Target, an (S)-ureidoglycine aminohydrolase cupin domain-containing protein from Pseudomonadota: MKDQATAPAFVLFGQPEVEKVTKPTTERLVSGEAKEGVWLYCDDAQTGSKFGQWDCTEGRFRVTMEGYTEFCHILEGEAEITVLASGETRTVKAGDSFVMQAGLEMEWHVPRYIRKSFVVSSLV

Starting design, a 64-residue minibinder: QTLLKELEGMTVEQMLVFYLVDELIYRLKRAIKKAKKKGDKKEERKLKKILKKVEKEKERRAKQ

The site lies mostly on the target's strands and the loops beside them. Binder V17 and F18, on helix 2, cover a patch around target V21 and V38, while binder L20 rests against target K50, Y68, V120 and S122. Helix 1 follows the target from K23 to the T25–E27 loop, and helices 3 and 4 make salt bridges to target E27 and D43, respectively.

All structures and binding outcomes here are computed predictions, untested by experiment. Each trial mutates the parent, meaning the best design so far, and mutations carry forward only when they improve on it.

Trial 1 combines Y26W and Q64A, and the variant should bind the target about as well as the parent. On helix 3, tryptophan settles against target E66, which the tyrosine only grazes. At the binder's C terminus, alanine gives up the glutamine's packing against target Q4 and A5 and its hydrogen bond to the A5 backbone. Either both changes matter little or they cancel.

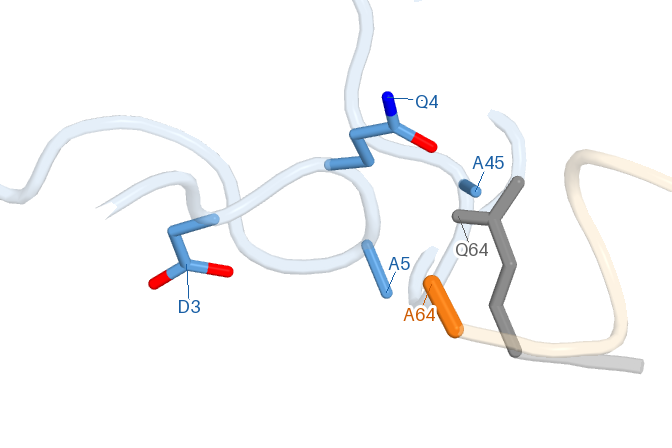
Q64A beside target Q4 and A5, with the old side chain in gray, the new one in orange and target residues in blue. Only one of the repeated predictions is pictured each time, with dashes for its possible hydrogen bonds; the text goes by what most predictions agree on, which may be fewer bonds.

Trial 2 introduces E6R, which produces a predicted loss in binding. In the parent, this helix 1 glutamate forms a salt bridge with target K23, lies along T25 to E27 and hydrogen bonds to the E27 backbone. The variant cannot be placed reliably on the target. Reversing the charge beside K23 probably costs more than is gained by removing an acid near E27.

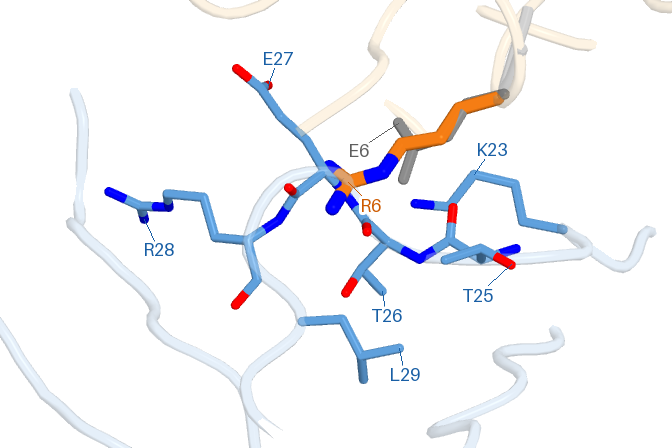
E6R laid onto the parent's pose, with target K23 and T25 to L29.

Trial 3 pairs M10W with R27L and, relative to the parent, is expected to bind worse. Binder M10, in the loop after helix 1, normally leans on target K23, and binder R27, on helix 3, pairs with target E27. No dependable pose emerges for the variant. Leucine cannot make the salt bridge and tryptophan may crowd K23, so either could be responsible.

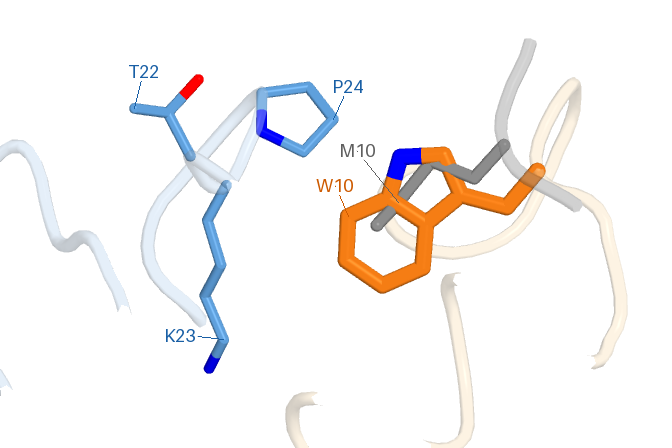
M10W next to target T22, K23 and P24.

In trial 4, once M10E and Q64N are introduced, the modelled interaction weakens. The parent's methionine touches target K23 and its glutamine touches target Q4 and A5, but the new contacts are uncertain. Since position 64 accepts alanine in trial 1, M10E is the likelier cause. A nonpolar side chain along the lysine's hydrocarbon stem may serve better here than an opposite charge.

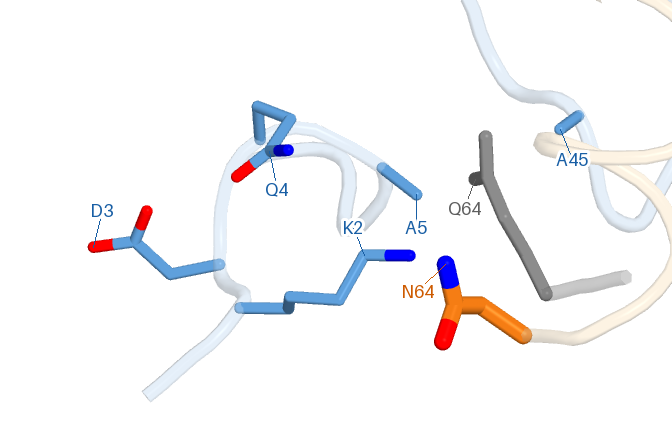
Q64N near target D3, Q4 and A5.

In trial 5, the interaction made by the F18Y and R27M variant is predicted to lose strength against the parent. Binder F18 nestles among target V21, T22, K23, E36, G37 and V38, where an added hydroxyl might lack room or a partner. Methionine at 27 removes the charge that pairs with target E27. The variant has no trustworthy pose, and the two effects cannot be separated.

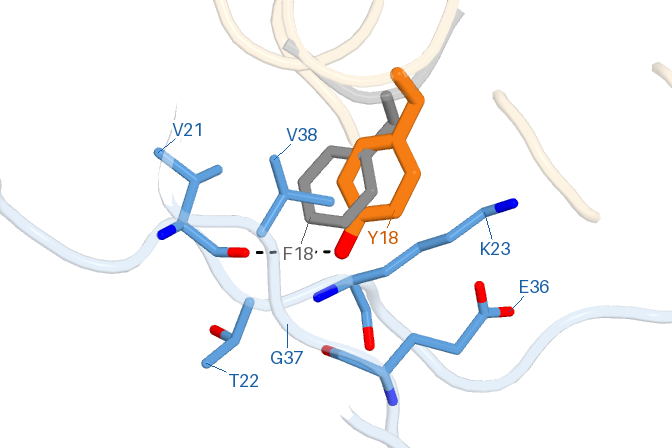
F18Y among target V21 to K23 and E36 to V38.

Trial 6 makes R27G alone, and this variant should bind less tightly than the parent. Its placement is unresolved, but glycine has no side chain to reach target E27 and also tends to destabilize helices. The result shows that position 27 matters in its own right, and suggests that the missing salt bridge contributes to trials 3 and 5.

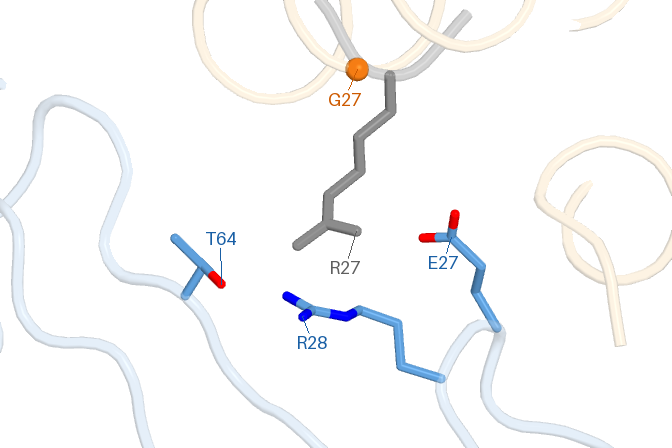
R27G opposite target E27, R28 and T64.

Trial 7 introduces Y19D and R60N, which together produce a large loss in predicted binding. The parent's contacts do not readily explain this: Y19, in the loop after helix 2, only brushes target K23 and K50, and R60 on helix 4 has no lasting partner. The variant finds no clear binding position. One possibility is that the tyrosine helps shape the binder between F18 and L20.

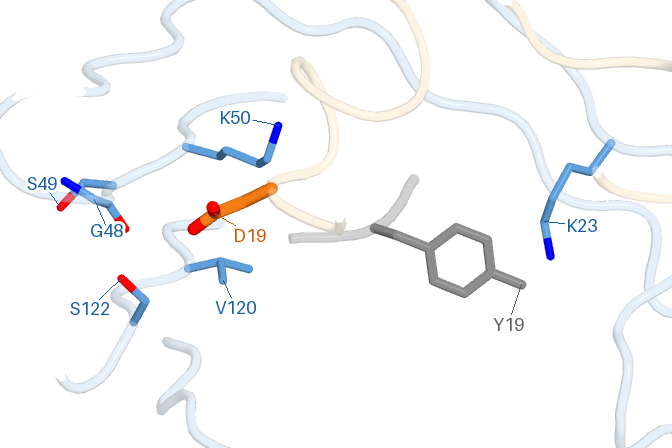
Y19D laid onto the parent's pose, with target K23, K50, V120 and S122.

Trial 8 pairs T2S with Y26N and, relative to the parent, is predicted to bind better. Serine near the N terminus skims target T26 and E27 just as threonine does. Asparagine drops the tyrosine's faint contact with target E66, and binder R27 gains a salt bridge to that glutamate, while binder Q64 lets go of target A5. Removing the ring may give R27 access to E66, though neither mutation is tested alone. Both carry forward into the new parent.

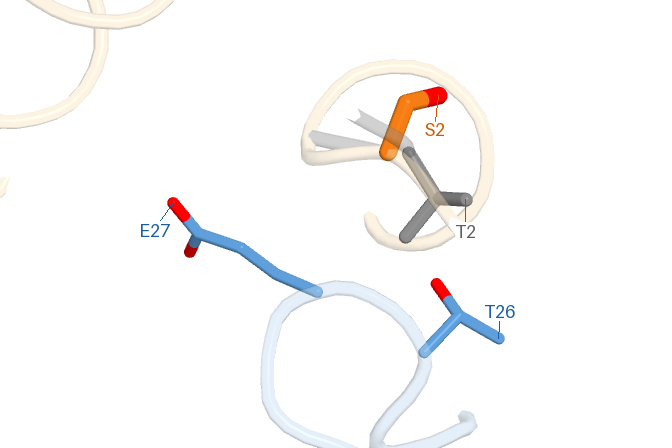
T2S beside target T26 and E27.

In trial 9, once F18W and L20I are introduced, the computed interaction weakens. Tryptophan keeps the phenylalanine's neighbors and also reaches target W54, and isoleucine meets the same residues as leucine. Elsewhere, binder M10 picks up target P24, but helix 1 loosens: L3 leaves target E27, and E6 loses its contact with target T25 and its bond to the E27 backbone. A larger ring or a differently branched side chain at the center may shift the binder enough to spoil its edge.

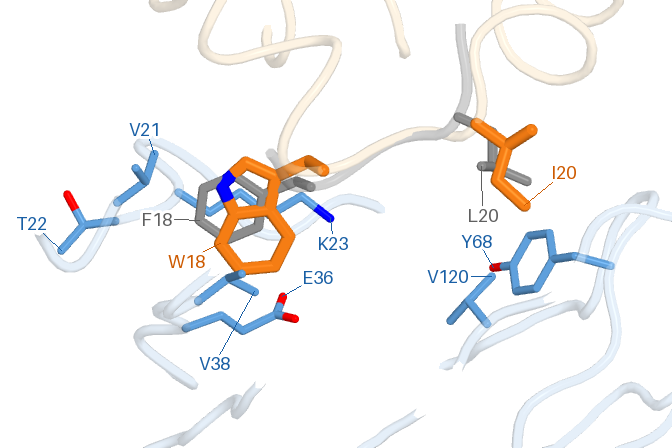
F18W and L20I with target V21, K23, V38, Y68 and V120.

In trial 10, the interaction made by the K5R and Q14D variant roughly keeps the parent's predicted strength. On helix 1, the lysine's packing against target T26 gives way to a glancing contact between arginine and target T25. On helix 2, aspartate sits against target V21 as glutamine does. Binder Q64 also picks up target D3. These appear to be minor exchanges, and the parent stays.

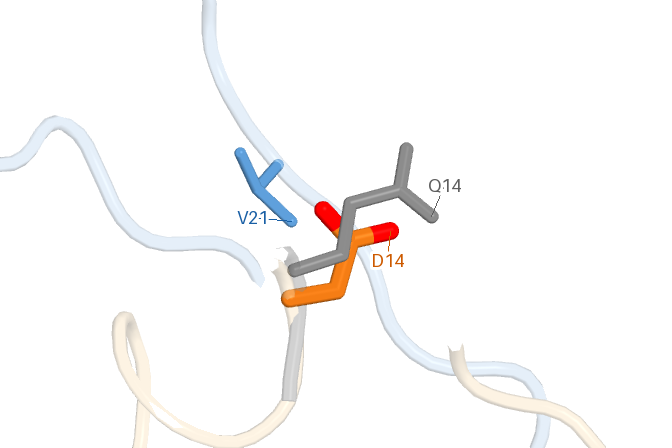
Q14D next to target V21.

Trial 11 combines K5E and R27A, and the variant should bind less tightly than the parent. Alanine gives up the salt bridges to target E27 and E66, while glutamate at 5 leaves target T26 and hardly reaches T25. A new hydrogen bond from binder Q1 to target T25 evidently does not compensate. Given trial 6, R27A is the stronger suspect, and because alanine suits a helix, the missing charge is a plausible reason.

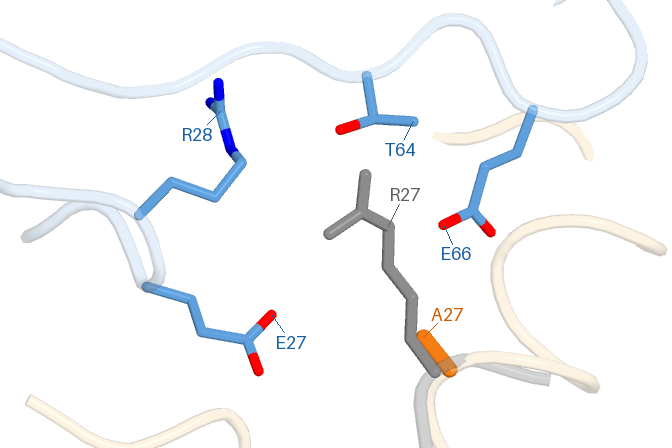
R27A opposite target E27, R28 and E66.

Trial 12 introduces E23D, which produces essentially no net change in predicted binding. This helix 3 glutamate lies against target Y68, whereas the shorter aspartate loses that contact and sits near the like charge of target E66. Binder L20 also parts from target S122, and binder R27 from target E66. The contacts would suggest a loss, so the neutral result cautions against crediting trial 8 wholly to the E66 bridge.

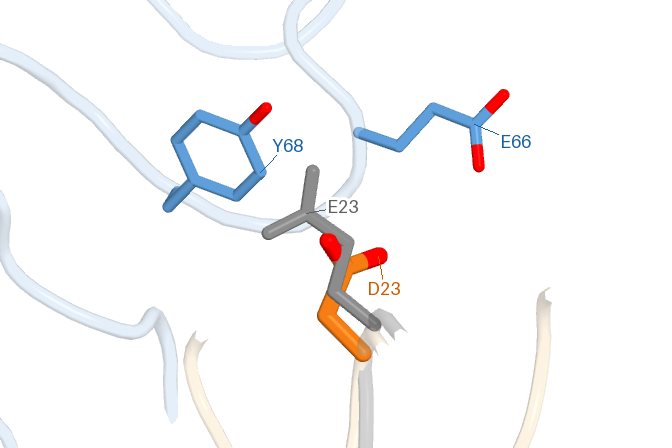
E23D with target E66 and Y68.

Trial 13 pairs K5R with E6Q and, relative to the parent, is expected to bind worse. Glutamine still touches target E27, but it loses the salt bridge to K23 and trades hydrogen bonds to the T26 and E27 backbone for bonding at T25. Binder R5 makes no lasting contact, and binder R27 moves away from target E66 and R28. K5R is tolerated in trial 10, which points to the charge at position 6.

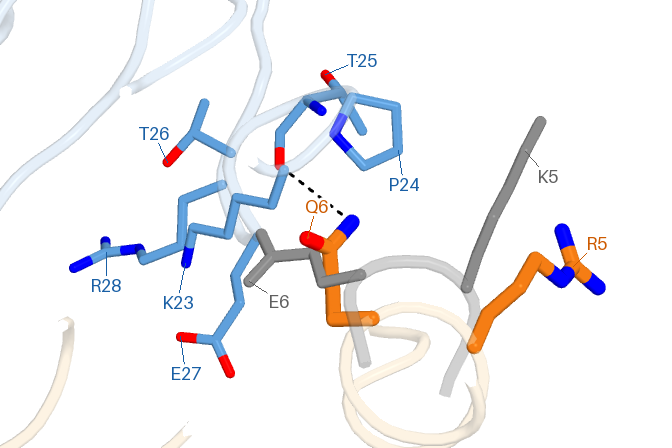
E6Q and K5R along target K23 to R28.

In trial 14, once S2Q and E6R are introduced, the modelled interaction weakens sharply. In the parent, S2 only skims target T26 and E27, while E6 bonds to their backbone and pairs with target K23. The variant has no reliable placement. As in trial 2, a positive charge facing the lysine is the probable problem, and the larger drop could reflect either S2Q or the changed parent.

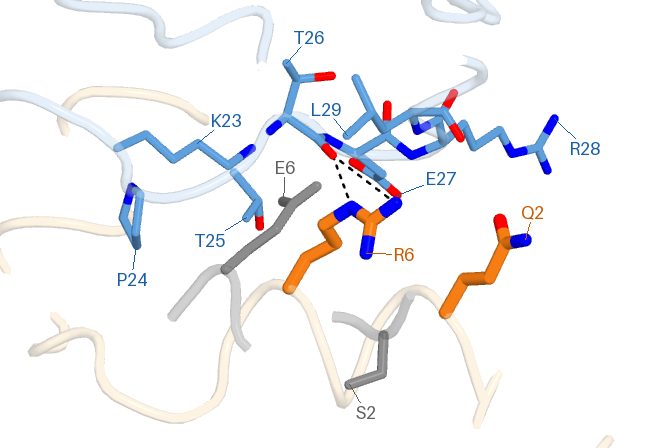
E6R and S2Q along target K23 to L29.

In trial 15, the interaction made by the L20M and R27K variant gains predicted strength over the parent. Methionine, in the loop before helix 3, meets the same target residues as leucine: K50, Y68, V120 and S122. Lysine keeps the bridge to target E27, loses the one to E66 and avoids the arginine's close approach to positively charged target R28. Binder E6 stops packing against target E27. A more flexible fit at 20 or less repulsion at 27 could explain the gain, and both mutations carry forward.

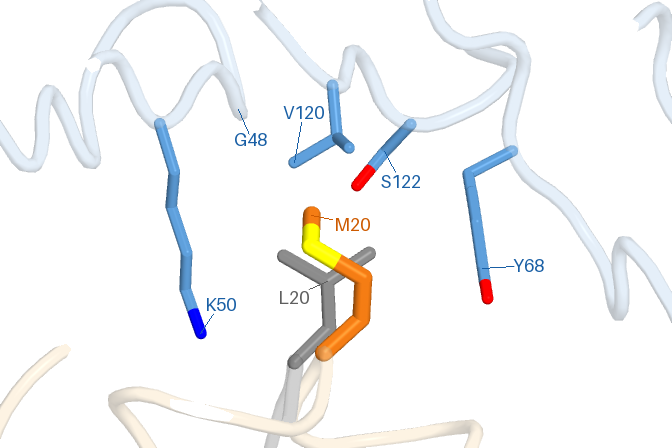
L20M among target K50, Y68, V120 and S122.

Trial 16 combines L16R and R30Y, and the variant should bind less tightly than the parent. On helix 2, arginine keeps the backbone hydrogen bond to target K50 and adds a salt bridge to D43. On helix 3, however, tyrosine gives up the bridge from R30 to target E66, and binder K27 loses its bridge to target E27. Smaller contacts shift around binder E6, M10 and Q14. The lost ion pairs probably outweigh the new one.

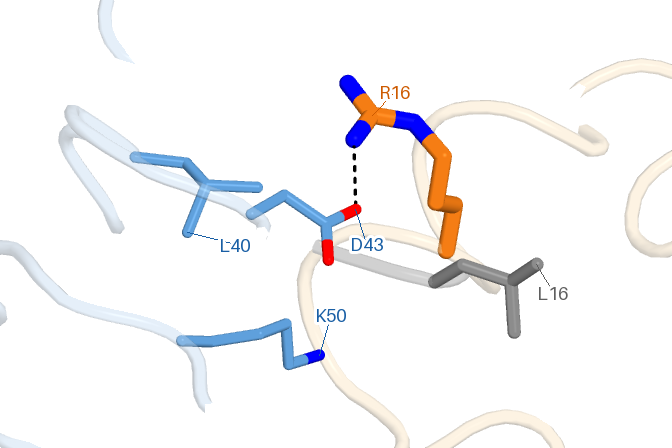
L16R near target L40, D43 and K50.

Trial 17 introduces Q1P, which produces a gain in predicted binding. The N-terminal glutamine hydrogen bonds to target T25 and touches E27, whereas proline rests on target L29. A compact nonpolar ring against leucine plausibly offers more than an exposed hydrogen bond that competes with water. Q1P is the only change, so it earns the credit and carries forward.

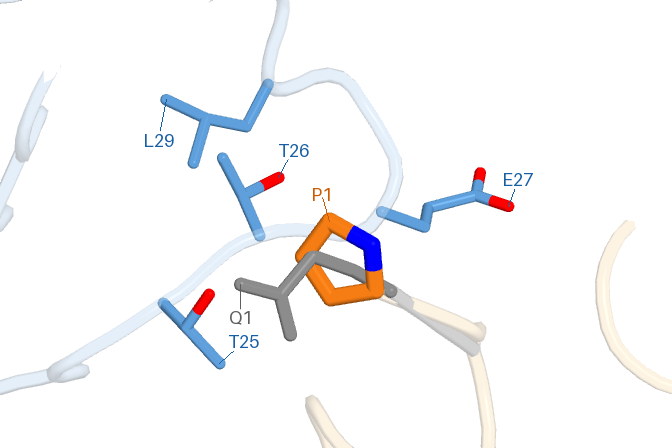
Q1P with target T25, E27 and L29.

Trial 18 makes K5L, which is expected to bind about the same as the parent. Lysine and leucine alike make only a passing contact with target T25. Position 5 seems too peripheral for a hydrophobic side chain to bury useful surface, and the mutation is not kept.

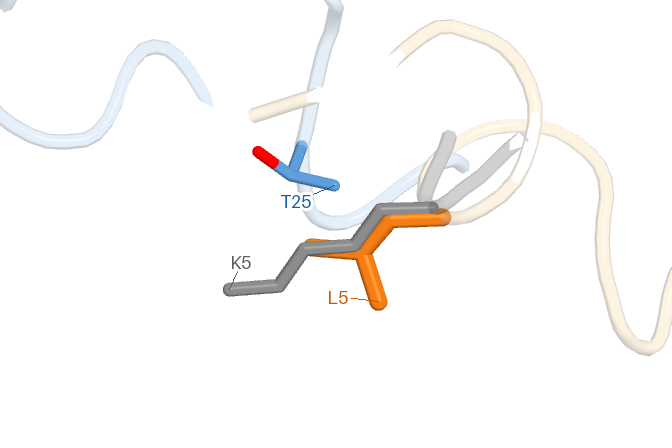
K5L beside target T25.

The best design overall comes from trial 17. It carries Q1P, T2S, L20M, Y26N and R27K, has a confidently modelled interface and is predicted to bind far better than the start.

Final design: PSLLKELEGMTVEQMLVFYMVDELINKLKRAIKKAKKKGDKKEERKLKKILKKVEKEKERRAKQ

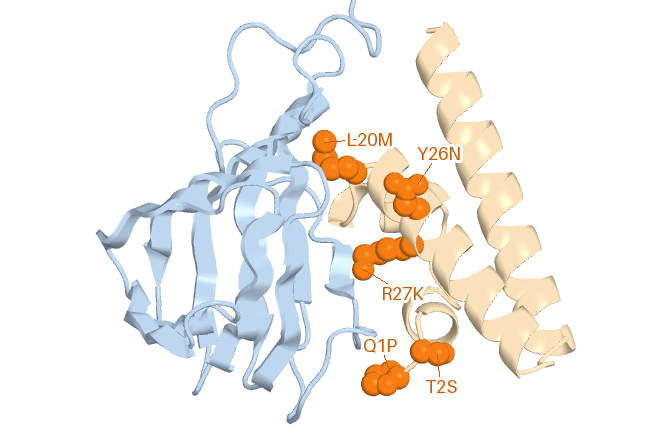
The whole final complex, with the target in pale blue, the binder in pale orange and side chains that differ from the start as orange spheres.

The predictions favor a nonpolar center: binder V17 and F18 on the patch around target V21 and V38, M10 against target K23, and M20 by target K50 and Y68. Backbone hydrogen bonds from binder L16 and Y19 hold target K50, and proline at position 1 adds a nonpolar contact with target L29. Around this center they favor complementary charges. The best supported are an acid at binder 6 for target K23 and a base at binder 27 for target E27, while binder R30 and R61 pair with target E66 and D43.

Binder positions 5, 14, 23 and 64 appear more forgiving. The models argue most consistently against neutralizing or reversing the charge at 6 and against uncharged residues at 27. On the evidence of paired mutations only, they also disfavor enlarging F18, replacing M10 or R30, and putting aspartate in place of Y19.